# Side chains at a minibinder interface

The target was a DUF503 domain-containing protein, with the sequence: MLIGVLTIELEIPHAHSLKEKRRVINRVRDRVRGKFNAAIAEVDALDTWNYAVLGVCVVSNERRHANESLSKIASFVETLHDFSVTHFSTEFMQG

The starting minibinder was: MKEKYSEKIKLFKKLLVKRIKEKAKEKGGGPEDFSEEEMEEIVDEALEELGEIFRKIAEAKRKAS

In silico complex, binder last:
């Protein structure tokens, strides 16, 4: 059983407060959770309003399925508004 | 850049291992016996805990300044 981890770095140029940033981040979390079976949370840069790092996790018995899920999630996040994705990275954990 | 992600991933792995060990102790078996649903729950809880840890750190920094 594999755990796939996708890390997403975002720039949020129109946010002028941490409150505005959280609204953007919460919408991203809601949209991803509504479309994919994945865990998602903000995992770094929590005190910076123009920048965020999100962690996304999926669980699968198959590496190919986990890869496809993370790729689809990454592509989906790139279609969303109010931020720019600056970096993606993936890592897998195996028991 | 790698060092930044490596530190967060290390903490997440520690939280994940901790929750896996706790769950295995409750079942009386090993982590290889988990269902996909059980593992999804463990991962979700570990990721939420990671986010909460960093939220508390950010709050402490604001209160300290």
């Amino acid at each position: 059983m594999l755990i796939g981890v996708l890390t997403i770095e975002l720039e949020i140029p129109h946010a002028h407060s941490l409150k505005e940033k959280r609204r953007v981040i919460n919408r991203v979390r809601d949209r991803v959770r509504g479309k994919f079976n994945a865990a998602i949370a903000e995992v770094d840069a929590l005190d910076t309003w123009n920048y965020a790092v999100l962690g996304v996790c999926v669980v699968s018995n198959e590496r190919r399925h986990a890869n496809e899920s993370l790729s689809k999630i990454a592509s989906f996040v790139e279609t969303l508004h109010d931020f720019s994705v600056t970096h993606f990275s993936t890592e897998f954990m195996q028991g | 850049m790698k060092e930044k992600y490596s530190e967060k991933i290390k903490l997440f792995k520690k939280l994940l291992v901790k929750r896996i060990k706790e769950k295995a102790k409750e079942k009386g078996g090993g982590p290889e016996d988990f269902s996909e649903e059980e593992m999804e729950e463990i991962v979700d809880e570990a990721l939420e805990e990671l986010g909460e840890i960093f939220r508390k750190i950010a709050e402490a920094k604001r209160k300290a300044s």

All structures and binding effects described here were predicted by computation, not measured in a laboratory.

## The helices against the target's strands

Trial 1 made V17W+E40M, and the binder was predicted to grip the target more tightly than the starting design. Binder Val17 had no consistent partner, whereas Trp17 reached target Ile3, Gln94 and Gly95. Binder Met40 gave up the glutamate's hydrogen bond to target Asn37 but lay along Asn37, Ala38, Ala39 and Val59. Both replacements probably buried more nonpolar surface, though neither was tested alone. This became the running best.

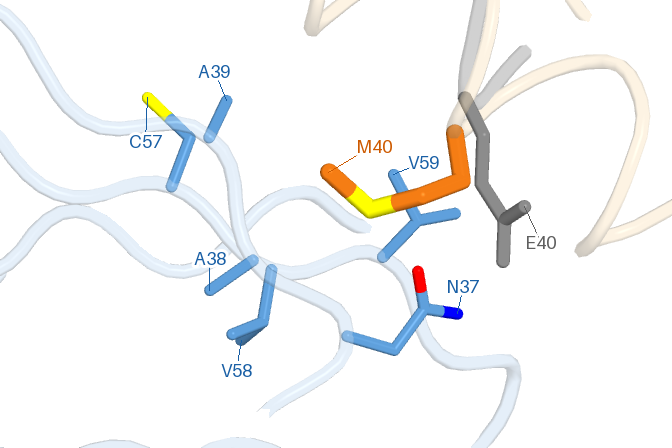
E40M beside target Asn37, Ala38, Ala39 and Val59, with the old side chain gray, the new one orange and target residues blue. These views use one predicted model apiece and draw its polar contacts as dashes; the text goes by what most predictions agree on, which may be fewer bonds.

In trial 2, L16Y+V43A seemed to hurt predicted binding. Binder Leu16 had only grazed the target, while Tyr16 met its Ile3, Met93 and Gly95. Binder Ala43, however, lost the valine's packing against target Ile3, Cys57 and Val59, and the binder shifted. Adding bulk to one helix while trimming the other may have unsettled the fit. The pair was dropped.

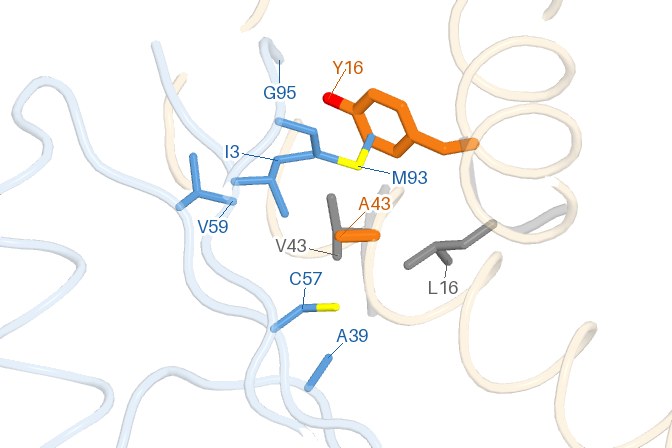
L16Y+V43A among target Ile3, Cys57, Val59 and Met93.

Trial 3, K13R+F34L, was flagged as possibly neutral for predicted affinity and was not kept. Binder Arg13 exchanged the lysine's salt bridge to target Glu91 for contact with Met93, apparently an even trade. In the binder's loop, Leu34 only brushed target Met1, as Phe34 had.

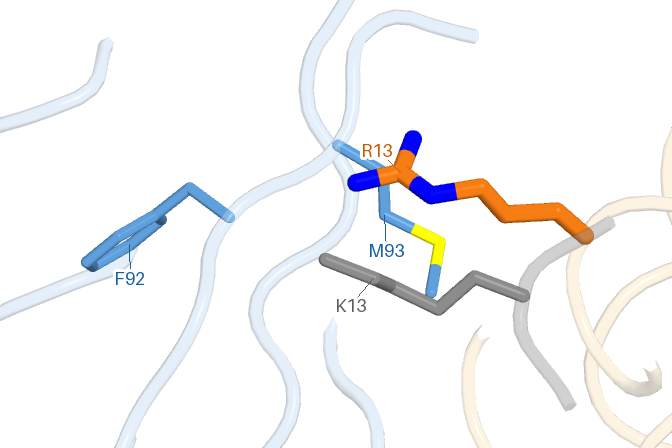
K13R near target Phe92 and Met93, with the old binder overlaid on the new pose.

Predicted binding after Y5L+M40V, trial 4, was weaker. Binder Leu5 still touched target Glu9 but traded His87 for Asp44. Binder Val40 retained target Asn37 and Val59 and lost Ala38 and Ala39, suggesting that a short, branched side chain could not cover this patch. Either replacement could have contributed, and neither was kept.

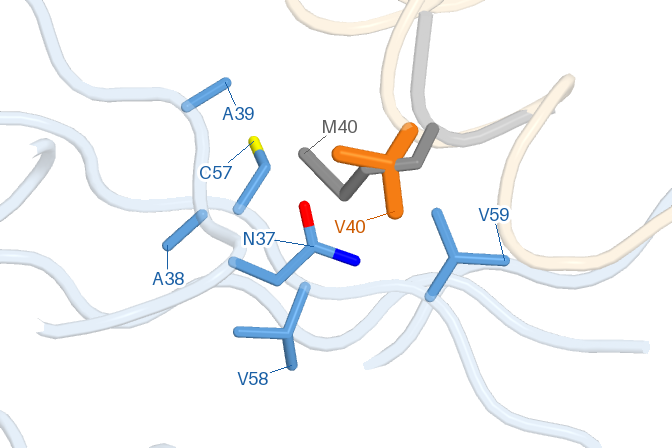
M40V beside target Asn37, Ala38, Ala39 and Val59.

With K8E+V43A in trial 5, the binder was expected to hold about as tightly as the running best, which stayed in place. Binder Glu8 remained against target Asp44, now pairing like charges, and binder Ala43 again lost the valine's packing. Since alanine was tolerated here, the loss in trial 2 may have come from Tyr16 or from that combination.

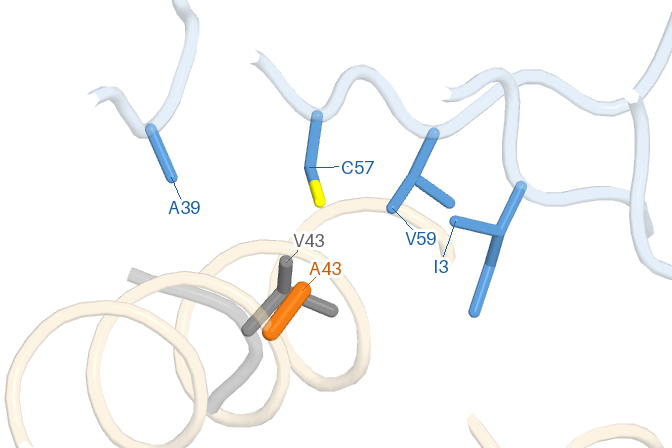
V43A facing target Ile3, Ala39, Cys57 and Val59.

## Along helix 1

In trial 6, L16F+I20V seemed not to matter for predicted binding and was set aside. Binder Phe16 reached target Ile3, Met93 and Gly95, going beyond the leucine's light contact, while Val20 lost the isoleucine's hold on target Ile3. The gain and loss may have cancelled.

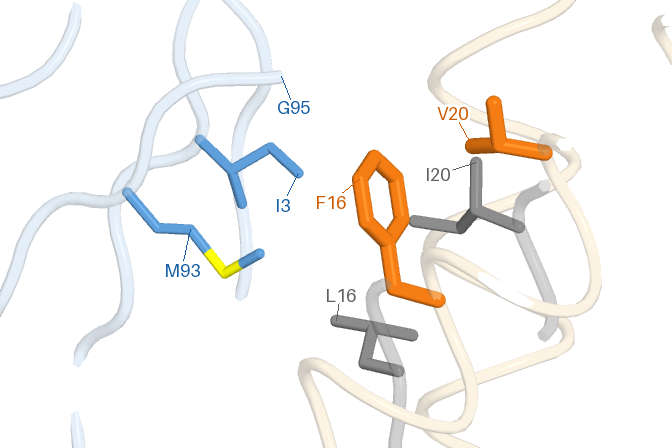
L16F+I20V near target Ile3, Met93 and Gly95, with the old binder overlaid on the new pose.

Trial 7, Y5E+K14E, registered as possibly making no difference to computed affinity. Binder Tyr5 had rested against target Glu9 and His87, whereas Glu5 sat near the like charge of target Glu91. Binder position 14 made no lasting contact in either form. Water may have screened the repulsion. The running best was unchanged.

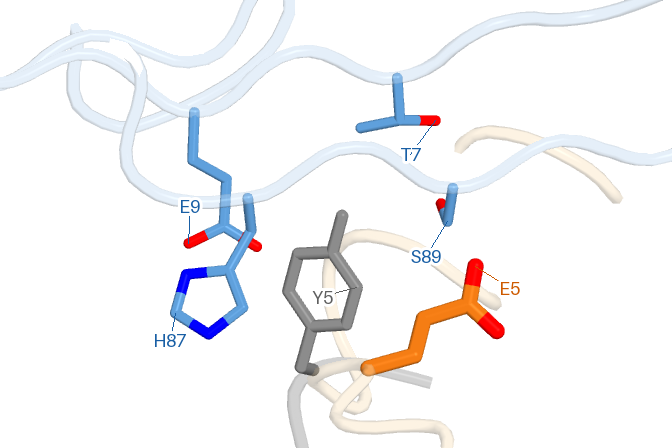
Y5E near target Thr7, Glu9, His87 and Ser89.

## The acidic side of helix 2

Modelled binding after D44P+E48L, trial 8, was weaker. Binder Asp44 and Glu48 had formed salt bridges with target Arg33 and Arg29, respectively. Both bridges vanished, leaving Pro44 against target Ala39 and Leu48 skimming Ile40 and Ala41. Proline also lacks the backbone amide hydrogen that a helix uses, so strain may have added to the cost of losing charge pairs. The replacements were discarded.

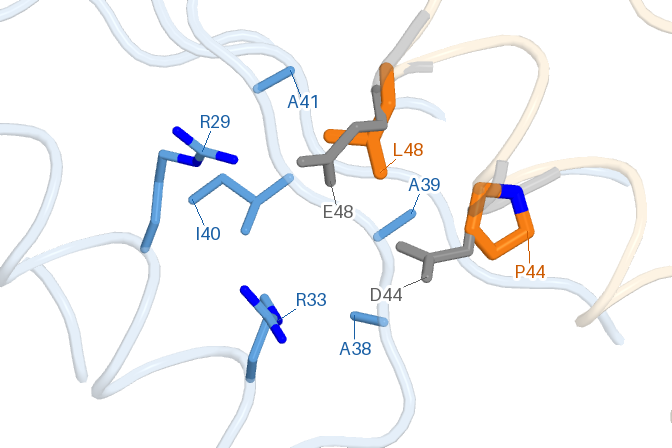
D44P+E48L opposite target Arg29, Arg33, Ala39 and Ile40.

## Around binder positions 13 and 40

Once K13Y+F34M was made in trial 9, the binder was predicted to grip more tightly than the running best, and it took over that role. Binder Tyr13 replaced the lysine's salt bridge to target Glu91 with packing against Val5 and Met93 and a hydrogen bond to Thr7. A ring tipped with a hydroxyl plausibly suited this mixed surface. Binder Met34, like Phe34, only grazed target Met1, but a contribution from it could not be excluded.

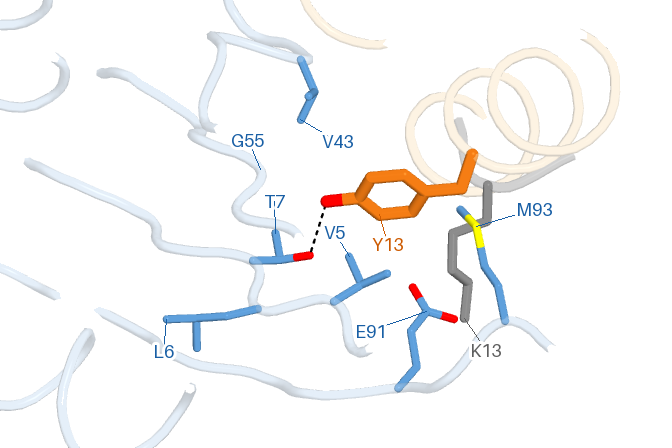
K13Y among target Val5, Thr7, Glu91 and Met93.

In trial 10, L16V+M40Q appeared to harm predicted binding and was rejected. Binder Val16 kept the leucine's contact with target Met93. Binder Gln40 formed hydrogen bonds to the backbone of target Cys57 and Val59 but no longer covered Ala38 and Ala39. Those bonds may not have repaid the cost of stripping water from an amide, although the smaller Val16 could also have mattered.

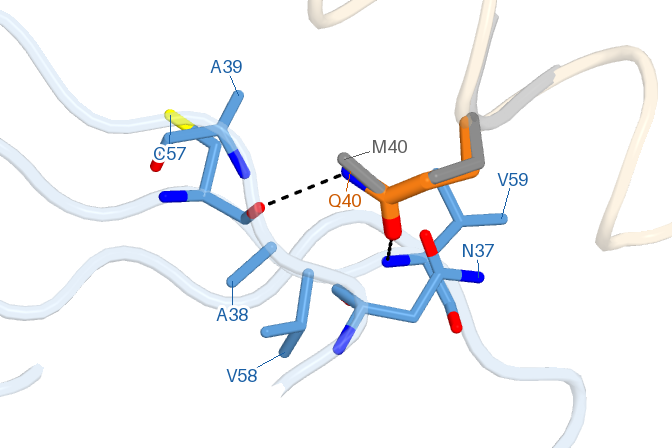
M40Q beside target Asn37, Ala39, Cys57 and Val59.

Trial 11, F12Y+M40L, was flagged for a possible loss of predicted affinity and was also dropped. Binder Tyr12 still touched target Val43, and binder Leu40 met the same target residues as methionine. The contacts did not explain the loss.

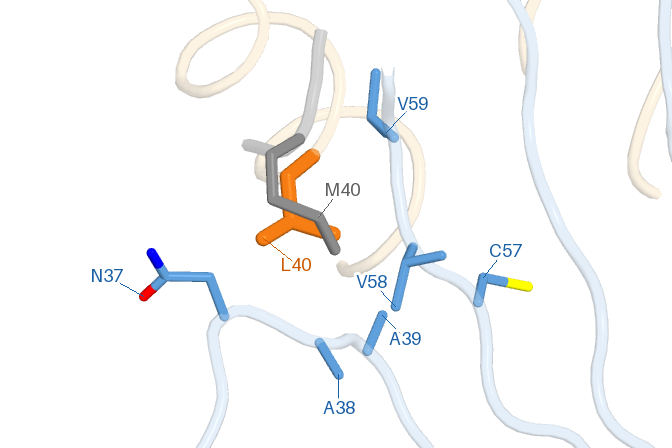
M40L beside target Asn37, Ala38, Ala39 and Val59.

## The N-terminal end of helix 1

Computed binding after Y5R+Y13R, trial 12, was weaker. Binder Arg5 added a salt bridge to the tyrosine's contact with target Glu9. Binder Arg13 paired with target Glu91 but surrendered Val5, Met93 and the hydrogen bond to Thr7. The new charge pairs apparently could not replace what Tyr13 had supplied, and the running best stood.

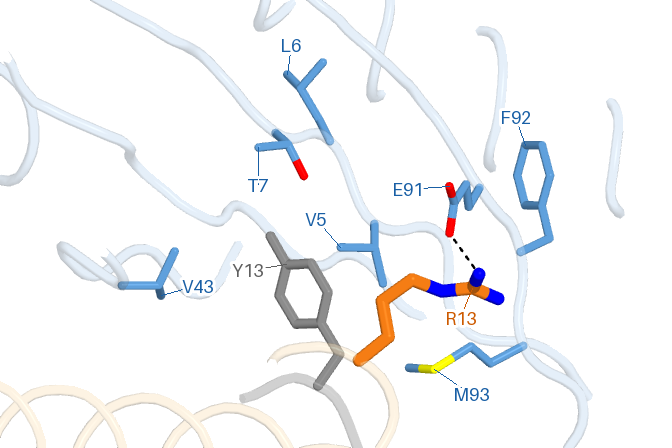
Y13R among target Val5, Thr7, Glu91 and Met93.

With Y5R+K8R in trial 13, the binder was expected to hold the target more tightly, and it became the running best. Where binder Tyr5 had simply touched target Glu9, Arg5 formed a salt bridge with it and lay against Tyr51. Binder Arg8 preserved the lysine's packing and salt bridge with target Asp44. Long, positive side chains seemed to suit this acidic patch, which pointed to Y13R as the likely liability in trial 12.

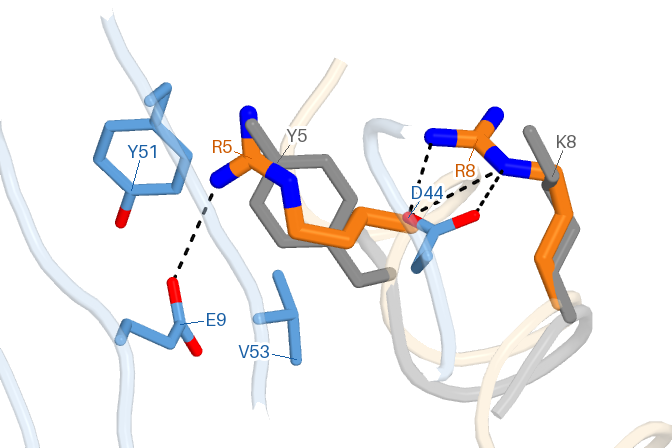
Y5R+K8R facing target Glu9, Asp44, Tyr51 and Val53.

In trial 14, R5L+L47V seemed to hurt predicted binding greatly and was discarded. Binder Leu5 touched target Glu9 and Val53 but could form no salt bridge. Binder Val47 kept the leucine's partners, target Ala39, Ile40 and Ala41, and added Cys57. Elsewhere, binder Ile9 lost target Asp44 and Val53, and Tyr13 lost its hydrogen bond, suggesting a disturbance along helix 1 that either replacement might have caused.

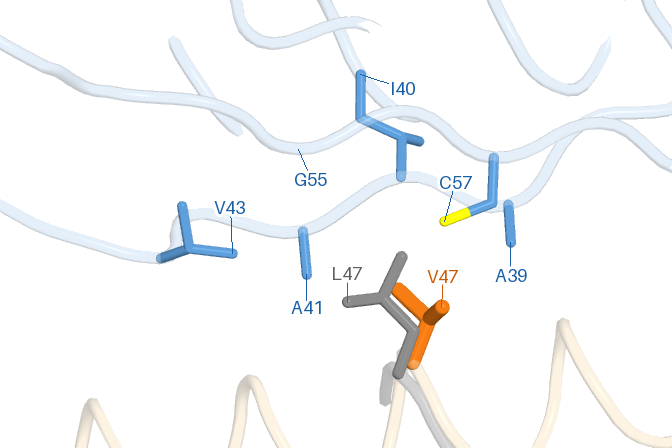
L47V against target Ala39, Ile40, Ala41 and Cys57.

## The loop between the helices

Trial 15, K2S+M34F, signalled a possible large loss of predicted affinity and was not kept. Binder position 2 had no regular target partner before or after, and Phe34 only brushed target Met1, as Met34 had. Yet binder Arg5 lost target Tyr51, and binder Ile9 lost target Asp44 and Val53. The replaced residues' own contacts offered no explanation, so the effect may have run through the binder's fold or seating.

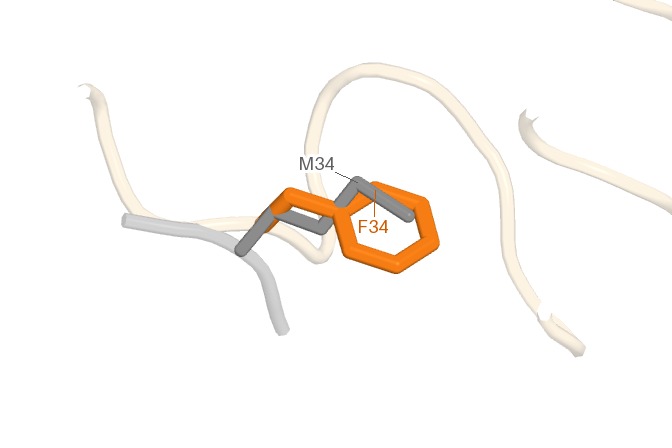
M34F, with no target residue close enough to be drawn.

Predicted binding after P31Y+M40Y, trial 16, was about the same, so the running best remained. Binder Pro31 had just reached target Met1, whereas Tyr31 touched Gly95 and bonded to its backbone. Binder Tyr40 kept the methionine's partners and added a hydrogen bond to the backbone of target Ala38. The site apparently had room for a ring, but the extra contacts brought no net gain.

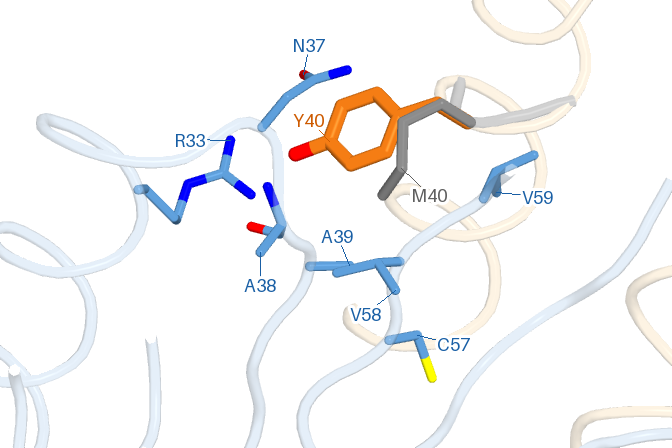
M40Y beside target Asn37, Ala38, Ala39 and Val59.

## Polar contacts across both helices

Once Y13R+D44A was made in trial 17, the binder was predicted to grip far more loosely than the running best. Binder Arg13 again traded target Val5, Thr7 and Met93 for Glu91, and binder Ala44 lost the salt bridge to target Arg33. Alanine suits helices, so backbone strain was unlikely, and the loss more probably came from removing an anchor on each helix. Neither replacement was kept.

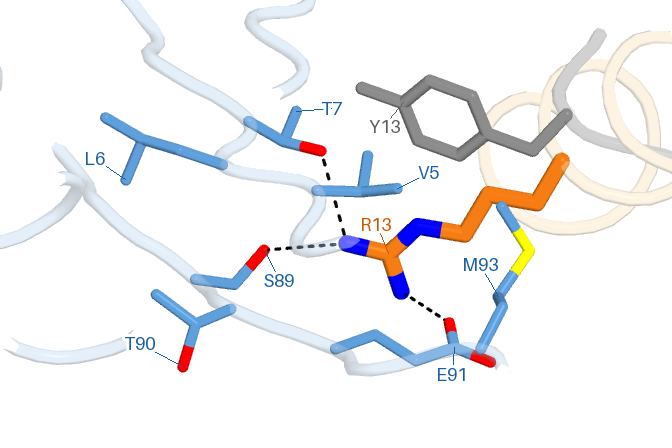
Y13R near target Val5, Thr7, Glu91 and Met93.

In trial 18, R5L+F12H appeared to damage predicted binding severely and was rejected. Binder Leu5 touched target Val53, without the arginine's links to Glu9 and Tyr51. Binder His12 exchanged the phenylalanine's packing against target Val43 for a hydrogen bond to its backbone. The lost charge pair and the more polar ring could both have contributed.

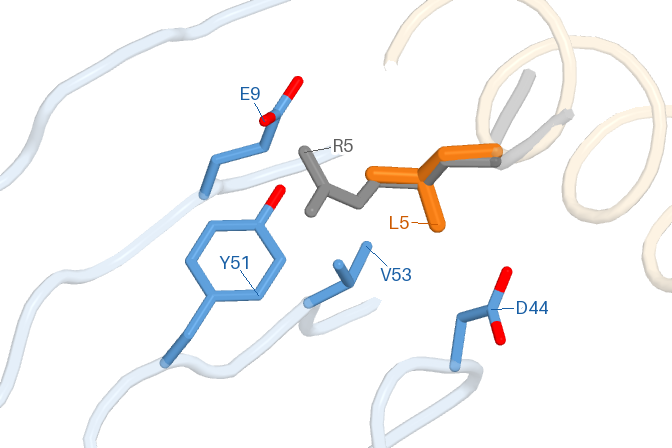
R5L facing target Glu9, Asp44, Tyr51 and Val53.

## The interface as a whole

The best design came from trial 13. It carried Y5R+K8R+K13Y+V17W+F34M+E40M and was predicted to bind far better than the start.

Its sequence was: MKEKRSERIKLFYKLLWKRIKEKAKEKGGGPEDMSEEEMMEIVDEALEELGEIFRKIAEAKRKAS

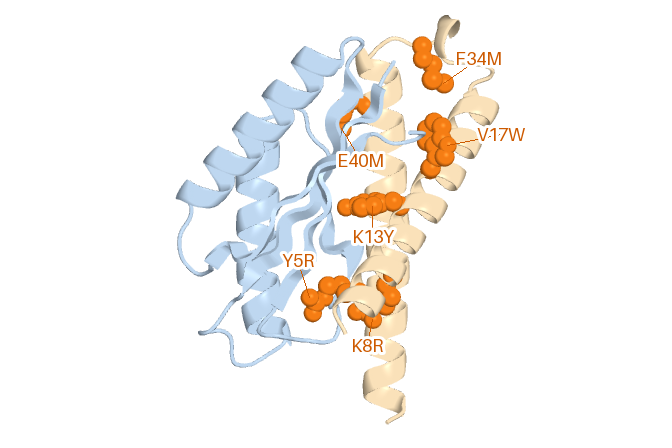
The final complex, with the target pale blue, the binder pale orange and side chains that differ from the start as orange spheres.

The predictions favored a nonpolar face against the target's strands, bordered by complementary charges, although paired replacements left individual contributions uncertain. On binder helix 1, they favored Arg5 and Arg8 opposite target Glu9 and Asp44, Phe12 against target Val43, Tyr13 across target Val5, Thr7 and Met93, and a large Trp17 reaching target Ile3. On binder helix 2, they favored Met40 along target Asn37 to Ala39 and Val59, with tyrosine tolerated there. They also favored keeping binder Asp44 opposite target Arg33, Leu47 against target Ala39 to Ala41, and Met34 in the loop despite its scant contact.

The binder choices to avoid, judging from the pairs predicted to bind more weakly, were leucine at 5, tyrosine or histidine at 12, arginine in place of Tyr13, tyrosine or valine at 16, a return to phenylalanine at 34, valine, glutamine or leucine at 40, valine at 47, and removal of the acids at 44 and 48. New hydrogen bonds and salt bridges were generally not favored when they came at the expense of nonpolar packing.